Side-chain replacements in a minibinder for an antibiotic biosynthesis monooxygenase

A site made almost entirely of loops asks a binder to cover proline rings and other nonpolar groups while accommodating the aspartates and exposed backbone beside them. Such a site, on an antibiotic biosynthesis monooxygenase from Actinomycetes, was the target of a 75-residue helical minibinder. All structures and changes in binding came from computational prediction, and none was measured experimentally.

Target sequence: MIARVAVWEPMPDDDRDWVLEAAAGVPGVHGAYHLVDPATGNGLSIAFFEDETAASAAREAIMERAKEIGWHDVPHPGPSSETKYQVMRRT

Starting binder sequence: GEIEEIKKIIKFLVENADSEEKREALKQFLDIVEKLEKLGGLTKEKVLYYAKRWLKPQNPGAYEDFMKLIKKAEQ

Predicted complex (target, then binder):
């Protein structure tokens, strides 16, 4: 199991539920969350995948949906960082 | 409304840009705002976010000129 973790600068209220919905439809996605630190507004996106194949398929599903709705046509700012982790222990 | 006034500010800055690089960055920024408008739910706060995260890196002078007029319009 792997986790993809992205750190975001504070964003205005932005309808990105379609991102989570697109990822959730992919086999091997075990959860996707967007968290906000209420003190700073900083964002944290975390998604869990069975393996790299599921992670790649989720990214492709998100990109396909972005093209369908016209979101891909805008140069949207990315996260401050994006890091993959191997999940070593869980409950 | 508020987005139309922001687009007027950008158009004014395009017409009065003091370099071709600044003019091009502002034209692209106007195109971004128009595309964001088509996606729906565009607010002034969102436009300012894209100004800071996209326009400023593209051309700091264009960003400063834009922000001066935005702040002036708020008075």
């Amino acid at each position: 199991m792997i986790a993809r973790v992205a750190v975001w600068e504070p964003m205005p209220d932005d309808d990105r539920d379609w991102v989570l919905e697109a990822a959730a439809g992919v086999p091997g996605v075990h959860g996707a969350y967007h968290l906000v630190d209420p003190a700073t507004g900083n964002g944290l996106s975390i998604a869990f995948f069975e393996d790299e194949t599921a992670a790649s398929a989720a990214r492709e599903a998100i990109m396909e949906r972005a093209k369908e709705i016209g979101w891909h046509d805008v140069p949207h700012p990315g996260p401050s960082s994006e890091t993959k982790y191997q999940v070593m222990r869980r409950t | 409304g508020e987005i139309e006034e922001i687009k007027k500010i950008i158009k004014f800055l395009v017409e009065n840009a003091d370099s071709e690089e600044k003019r091009e960055a502002l034209k692209q920024f106007l195109d971004i705002v128009e595309k964001l408008e088509k996606l729906g739910g565009l607010t002034k706060e969102k436009v300012l976010y894209y100004a800071k995260r996209w326009l400023k890196p593209q051309n700091p002078g264009a960003y400063e000129d834009f922000m001066k007029l935005i702040k002036k319009a708020e008075q």

The site comprised two target segments, Glu9 to Asp15 and Ile69 to Gly78. From the binder's second helix, Ile32, Lys35, Leu36 and Leu39 lay along the target's Gly70 to Pro75 stretch. From its third, Glu45, Lys46 and Tyr49 met the loop around target Pro12, while Tyr50, Arg53 and Trp54 met target Pro75 to Pro77. All replacements were made in the binder, and each design was compared with the parent sequence, meaning the best obtained up to that point.

Replacing glycine 40 with serine and arginine 53 with tryptophan was predicted to be beneficial. Trp53 gave up the arginine's salt bridge to target Glu9 and hydrogen bond to the Gly78 backbone, but lay across Pro75, His76 and Pro77, rings that plausibly suited a flat aromatic partner. Ser40, in a binder loop, only grazed target Asp15, and binder Tyr50 gained a hydrogen bond to the Pro75 backbone. This design became the parent sequence.

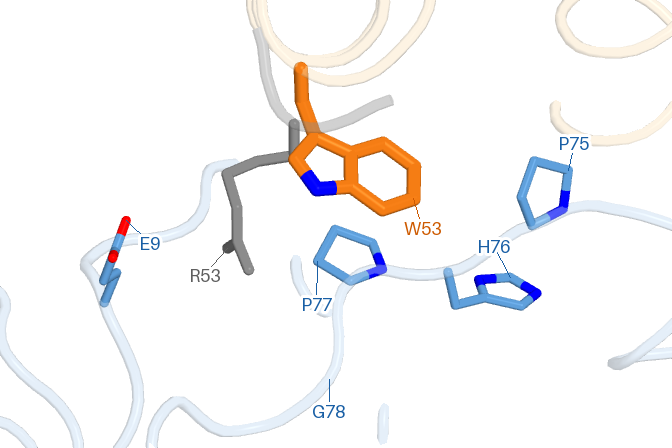
Arginine 53 to tryptophan near target Glu9 and Pro75 to Gly78, with the old side chain in gray, the new in orange and target residues in blue. Each close-up shows one of several predicted models, with close polar atoms joined by dashes; some don't hold up in repeat predictions, and the text doesn't count them.

With lysine 35 to tyrosine, glutamate 45 to glutamine and tyrosine 50 to phenylalanine, predicted affinity fell sharply. No reliable complex emerged. Phenylalanine lacks the hydroxyl with which Tyr50 had hydrogen-bonded to target Pro75 and His76, a possible cause that could not be separated from the other replacements.

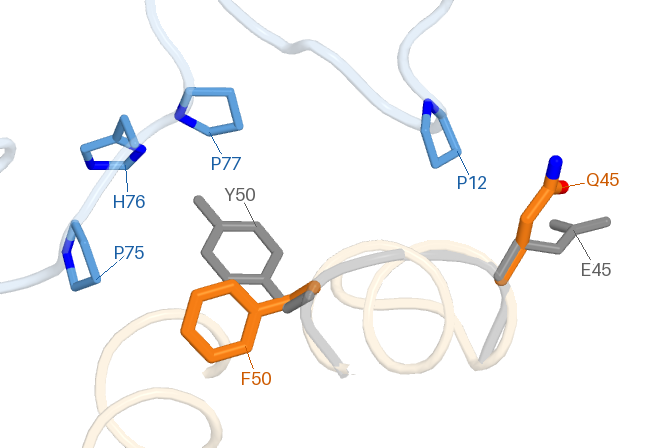
Tyrosine 50 to phenylalanine and glutamate 45 to glutamine, overlaid on the parent pose near target Pro12 and Pro75 to Pro77.

Lysine 35 to methionine with serine 40 to isoleucine gave a much poorer predicted binder. Met35 kept target Val74 but lost Asp73, and Ile40 rested against Asp14 and Asp15. Binder Thr43 and Lys46 lost contacts with target Asp13, suggesting that the branched isoleucine may have disturbed the fit between the loops.

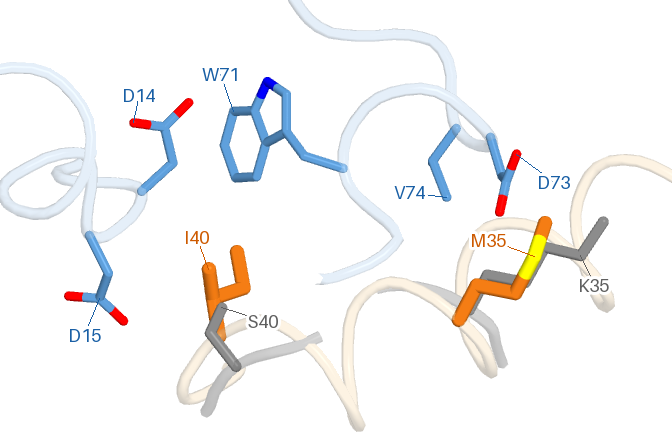
Lysine 35 to methionine and serine 40 to isoleucine near target Asp14, Asp15, Asp73 and Val74.

Leucine 36 to isoleucine, threonine 43 to lysine and tyrosine 50 to isoleucine were together computed to be highly unfavorable. The binder could not be placed with confidence. The replacements altered the shape presented to target Val74 and removed side chains that had hydrogen-bonded to Asp13, Pro75 and His76.

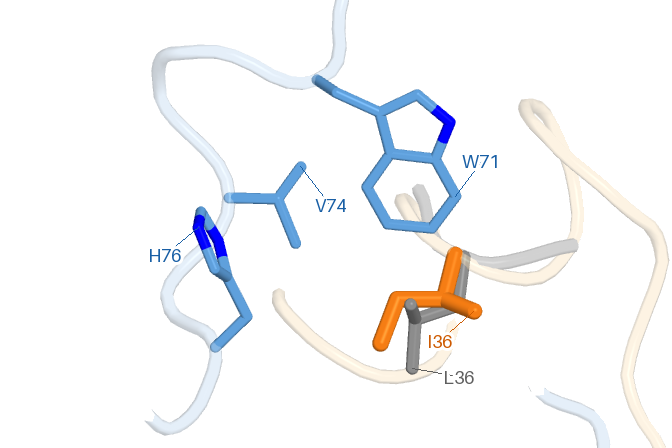
Leucine 36 to isoleucine near target Trp71, Val74 and His76.

Predicted affinity rose with glycine 1 to serine, glutamate 21 to aspartate and lysine 46 to methionine. Positions 1 and 21 made no steady contact with the target, leaving position 46 the likeliest contributor. Lys46 had hydrogen-bonded to the target's Asp13 backbone, whereas Met46 lay against Pro12 and Asp14. Nonpolar contact apparently served better than positive charge, despite the acidic surroundings. All three replacements were carried forward.

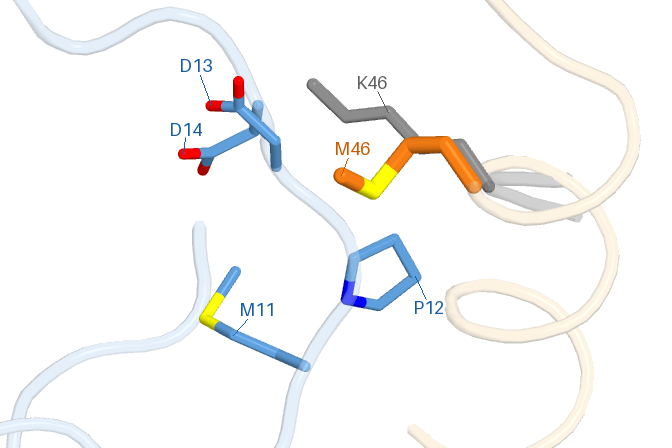
Lysine 46 to methionine beside target Met11 to Asp14.

Serine 40 to arginine with tyrosine 49 to methionine was predicted to be strongly deleterious. Arg40 merely brushed target Asp13 to Asp15 and Trp71, forming no salt bridge. Met49 kept target Pro12 and Pro77 but lost Met11, so a flexible chain seemed an incomplete substitute for the ring that had bridged both segments.

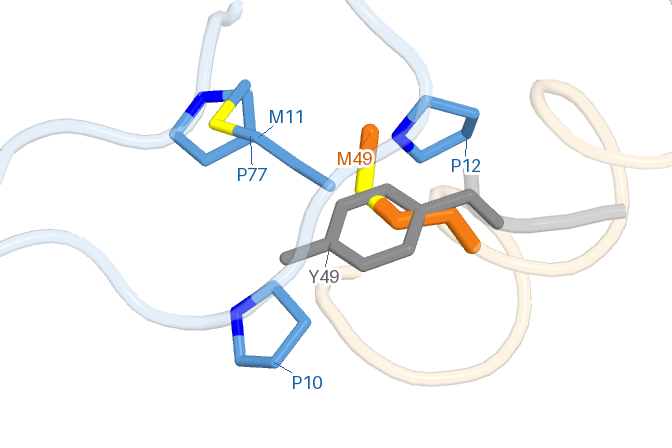
Tyrosine 49 to methionine near target Pro10 to Pro12 and Pro77.

The design combining serine 40 to glutamine, glutamate 45 to phenylalanine and tyrosine 49 to phenylalanine was a poorer predicted binder. Both phenylalanines kept their predecessors' partners, and Gln40 made only glancing contacts. Binder Tyr50 no longer lay against target Pro75 and Pro77, which may have contributed.

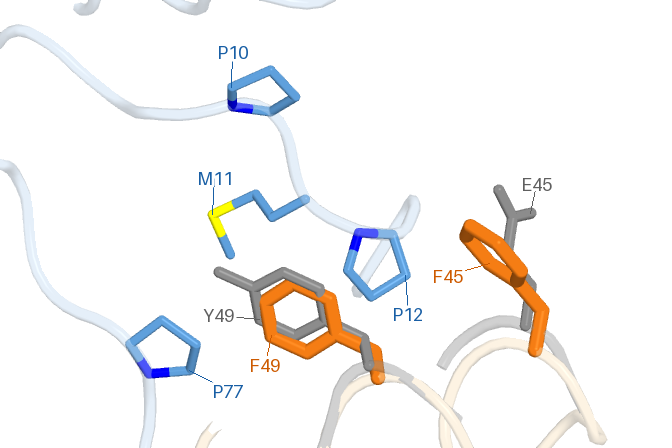
Tyrosine 49 and glutamate 45 each to phenylalanine, near target Pro10 to Pro12 and Pro77.

Isoleucine 32 to valine with leucine 36 to phenylalanine lowered predicted affinity substantially. The shorter Val32 kept target Pro75 but lost Val74, as did binder Lys35, while Phe36 touched Val74 and reached Asp14. Both replacements were nonpolar, so size and shape probably mattered here.

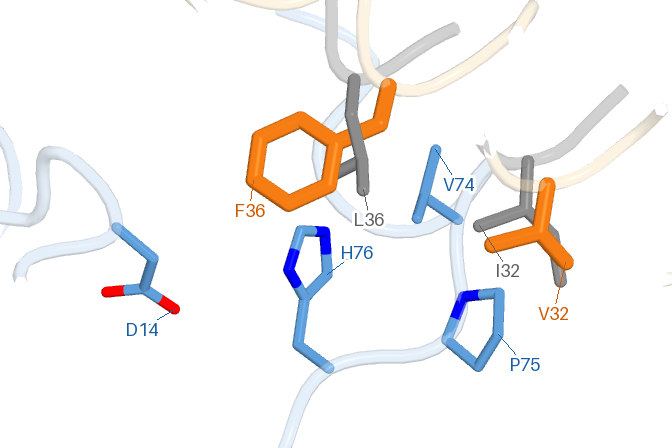
Leucine 36 to phenylalanine and isoleucine 32 to valine near target Asp14 and Val74 to His76.

Isoleucine 32 to lysine with tyrosine 50 to glutamine was computed to be very unfavorable. No dependable binding mode was found. The pair would have brought charge to the target's nonpolar Val74 and Pro75 and removed the ring lying between Pro75 and Pro77.

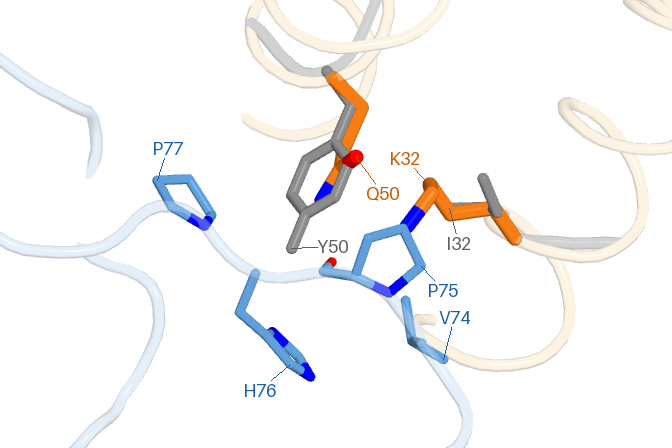
Tyrosine 50 to glutamine and isoleucine 32 to lysine, overlaid on the parent pose near target Val74 to Pro77.

Predicted affinity fell with leucine 39 to phenylalanine and glutamate 45 to asparagine. Phe39 added target Ile69, Gly70 and His76 to the leucine's Trp71 contact, Asn45 stayed on Pro12, and binder Ser40 gained a hydrogen bond to Asp15. These broader contacts did not explain the decline.

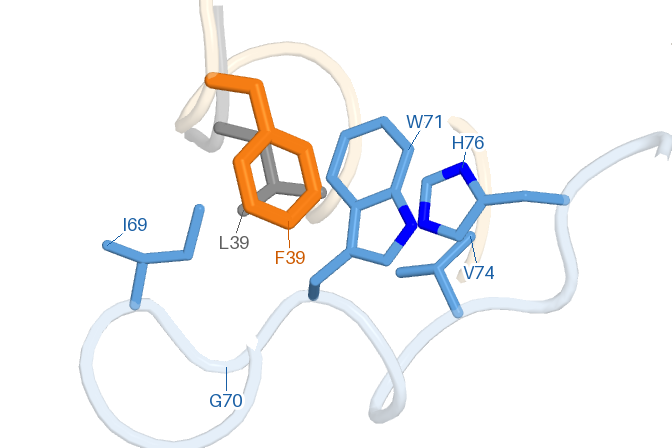
Leucine 39 to phenylalanine near target Ile69 to Trp71, Val74 and His76.

Reverting serine 40 to glycine and tryptophan 53 to arginine was predicted to be markedly deleterious. Gly40 lost target Asp15. Arg53 touched Pro77 and bonded to the Gly78 backbone but left Pro75 and His76, and binder Tyr50 lost its hold on Pro75. The tryptophan may therefore have helped to seat this tyrosine.

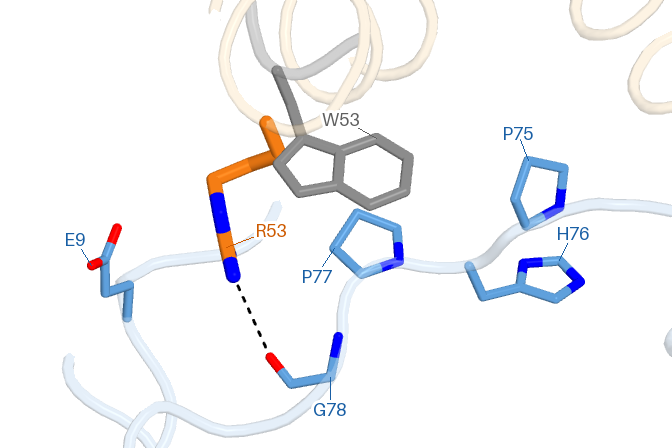
Tryptophan 53 to arginine near target Glu9 and Pro75 to Gly78.

Leucine 36 to phenylalanine with leucine 39 to histidine produced a far poorer predicted binder. Its position on the target was uncertain. Rigid rings may have fitted badly where the leucines had met target Val74 and Trp71.

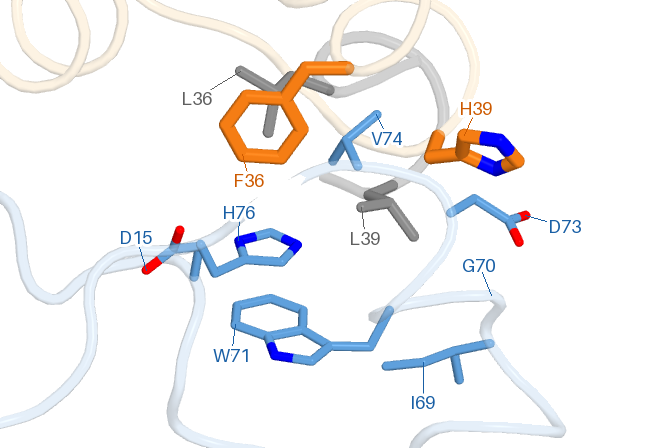
Leucine 39 to histidine and leucine 36 to phenylalanine near target Asp15, Trp71, Val74 and His76.

Lysine 35 to histidine with methionine 46 to glutamine caused a large fall in predicted affinity. No credible complex was obtained. Glutamine resembles methionine in length but would have offered target Pro12 a polar amide, although His35, beside target Val74, could equally have been responsible.

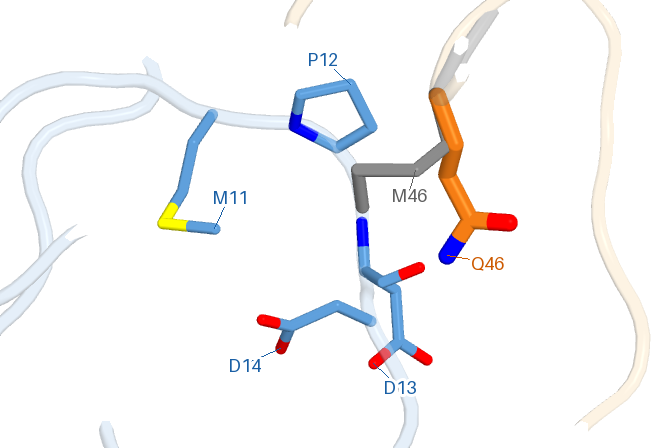
Methionine 46 to glutamine, overlaid on the parent pose beside target Met11 to Asp14.

Serine 40 to glycine, glutamate 45 to alanine and tryptophan 53 to arginine were computed to be strongly unfavorable. Ala45 still touched target Pro12 and Arg53 reached Glu9, but binder Tyr50 again lost Pro75, repeating the pattern of the earlier double reversion.

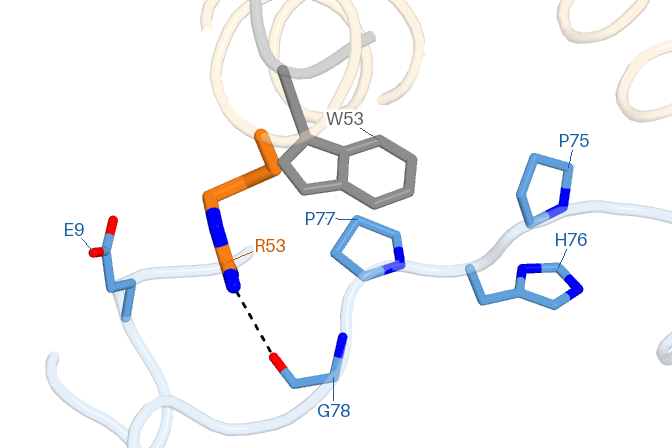
Tryptophan 53 to arginine beside target Glu9 and Pro75 to Gly78.

Glutamate 45 to aspartate with tyrosine 49 to arginine was predicted to be highly deleterious. Arg49 formed a salt bridge with target Asp14 and a hydrogen bond to the Pro12 backbone but abandoned Met11 and Pro77. Binder Asp45 and Met46 both lost Pro12. The new polar bonds apparently did not repay the lost nonpolar contact.

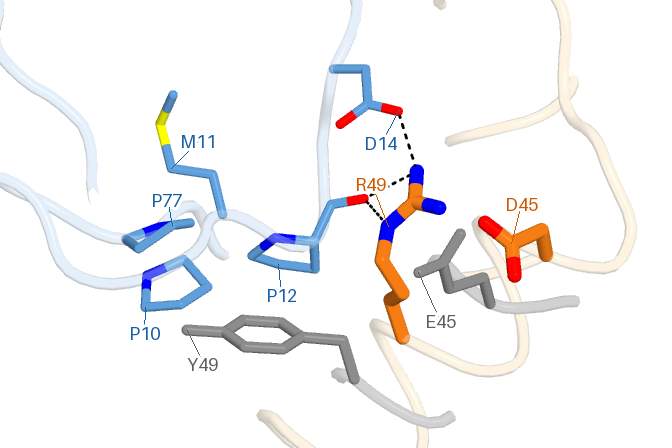
Tyrosine 49 to arginine and glutamate 45 to aspartate near target Met11, Pro12, Asp14 and Pro77.

Serine 40 to methionine with methionine 46 to leucine gave a better predicted binder. Where serine had touched only target Asp15, Met40 spanned Asp14, Asp15 and Trp71, and Leu46 preserved the Pro12 and Asp14 contacts. A long, unbranched, nonpolar chain may have filled the space between the target loops better than isoleucine, glutamine or arginine. This design became the parent sequence.

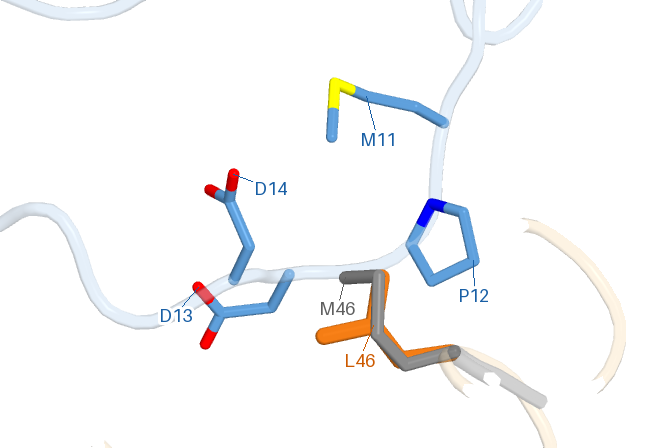
Methionine 46 to leucine beside target Met11 to Asp14.

Glutamate 45 to aspartate with leucine 46 to glycine was computed to be unfavorable. Asp45 touched target Pro12, and the Gly46 backbone hydrogen-bonded to Asp13. However, the leucine's cover of Pro12 and Asp14 was gone and binder Met40 lost Asp14, consistent with a need for nonpolar bulk at position 46.

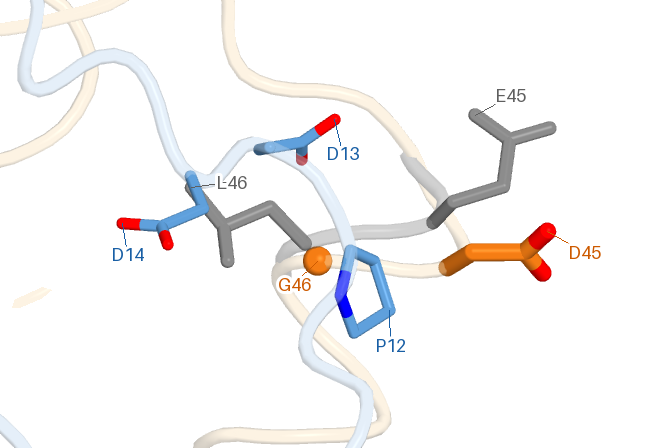
Leucine 46 to glycine and glutamate 45 to aspartate beside target Pro12 to Asp14.

Predicted affinity dropped steeply with lysine 35 to histidine and tryptophan 53 to glutamine. His35 kept target Asp73 and added Val74, but Gln53 made no steady contact, and binder Tyr50 lost its bond to the Pro75 backbone. Uncovering the target's Pro75 to Pro77 stretch was the likelier cause.

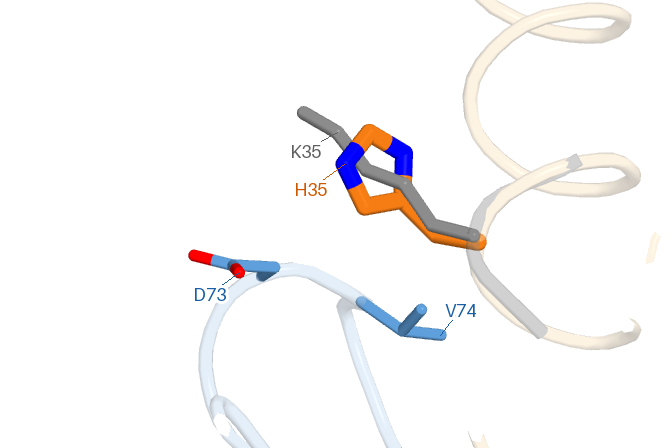
Lysine 35 to histidine beside target Asp73 and Val74.

Tyrosine 50 to valine with tryptophan 54 to tyrosine was a much poorer predicted binder. No trustworthy arrangement of the two proteins resulted. Both replacements shrank side chains that had lain against target Pro75, and valine could not reproduce the tyrosine's hydrogen bonds.

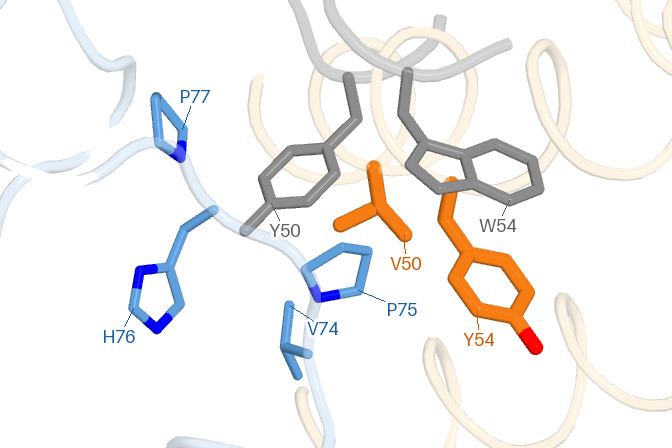
Tyrosine 50 to valine and tryptophan 54 to tyrosine near target Val74 to Pro77.

The best design overall carried Ser1, Asp21, Met40, Leu46 and Trp53. Its interface was modelled with confidence, and its predicted affinity was far above that of the starting binder.

Final binder sequence: SEIEEIKKIIKFLVENADSEDKREALKQFLDIVEKLEKLMGLTKELVLYYAKWWLKPQNPGAYEDFMKLIKKAEQ

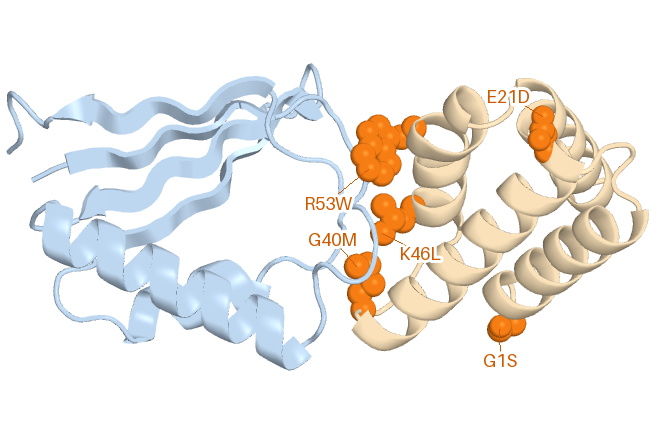
The final complex, with the target in pale blue, the binder in pale orange and side chains that differ from the start as orange spheres.

Although no replacement was tested alone, the predictions favored covering this acidic, proline-rich site with nonpolar and aromatic side chains. Binder Trp53, Trp54 and Tyr50 enclosed target Pro75 to Pro77, with Tyr50 also supplying hydrogen bonds, and Tyr49 bridged Met11, Pro12 and Pro77. Leucine or methionine suited binder position 46 over target Pro12, and methionine suited position 40 between Asp15 and Trp71. Aliphatic Ile32, Leu36 and Leu39 were best retained against target Val74 and Trp71, as was Lys35 near Asp73. The predictions disfavored designs that replaced Tyr50, put rings at positions 36 or 39, made position 53 polar, or introduced arginine at 40 or 49 beside the target's aspartates.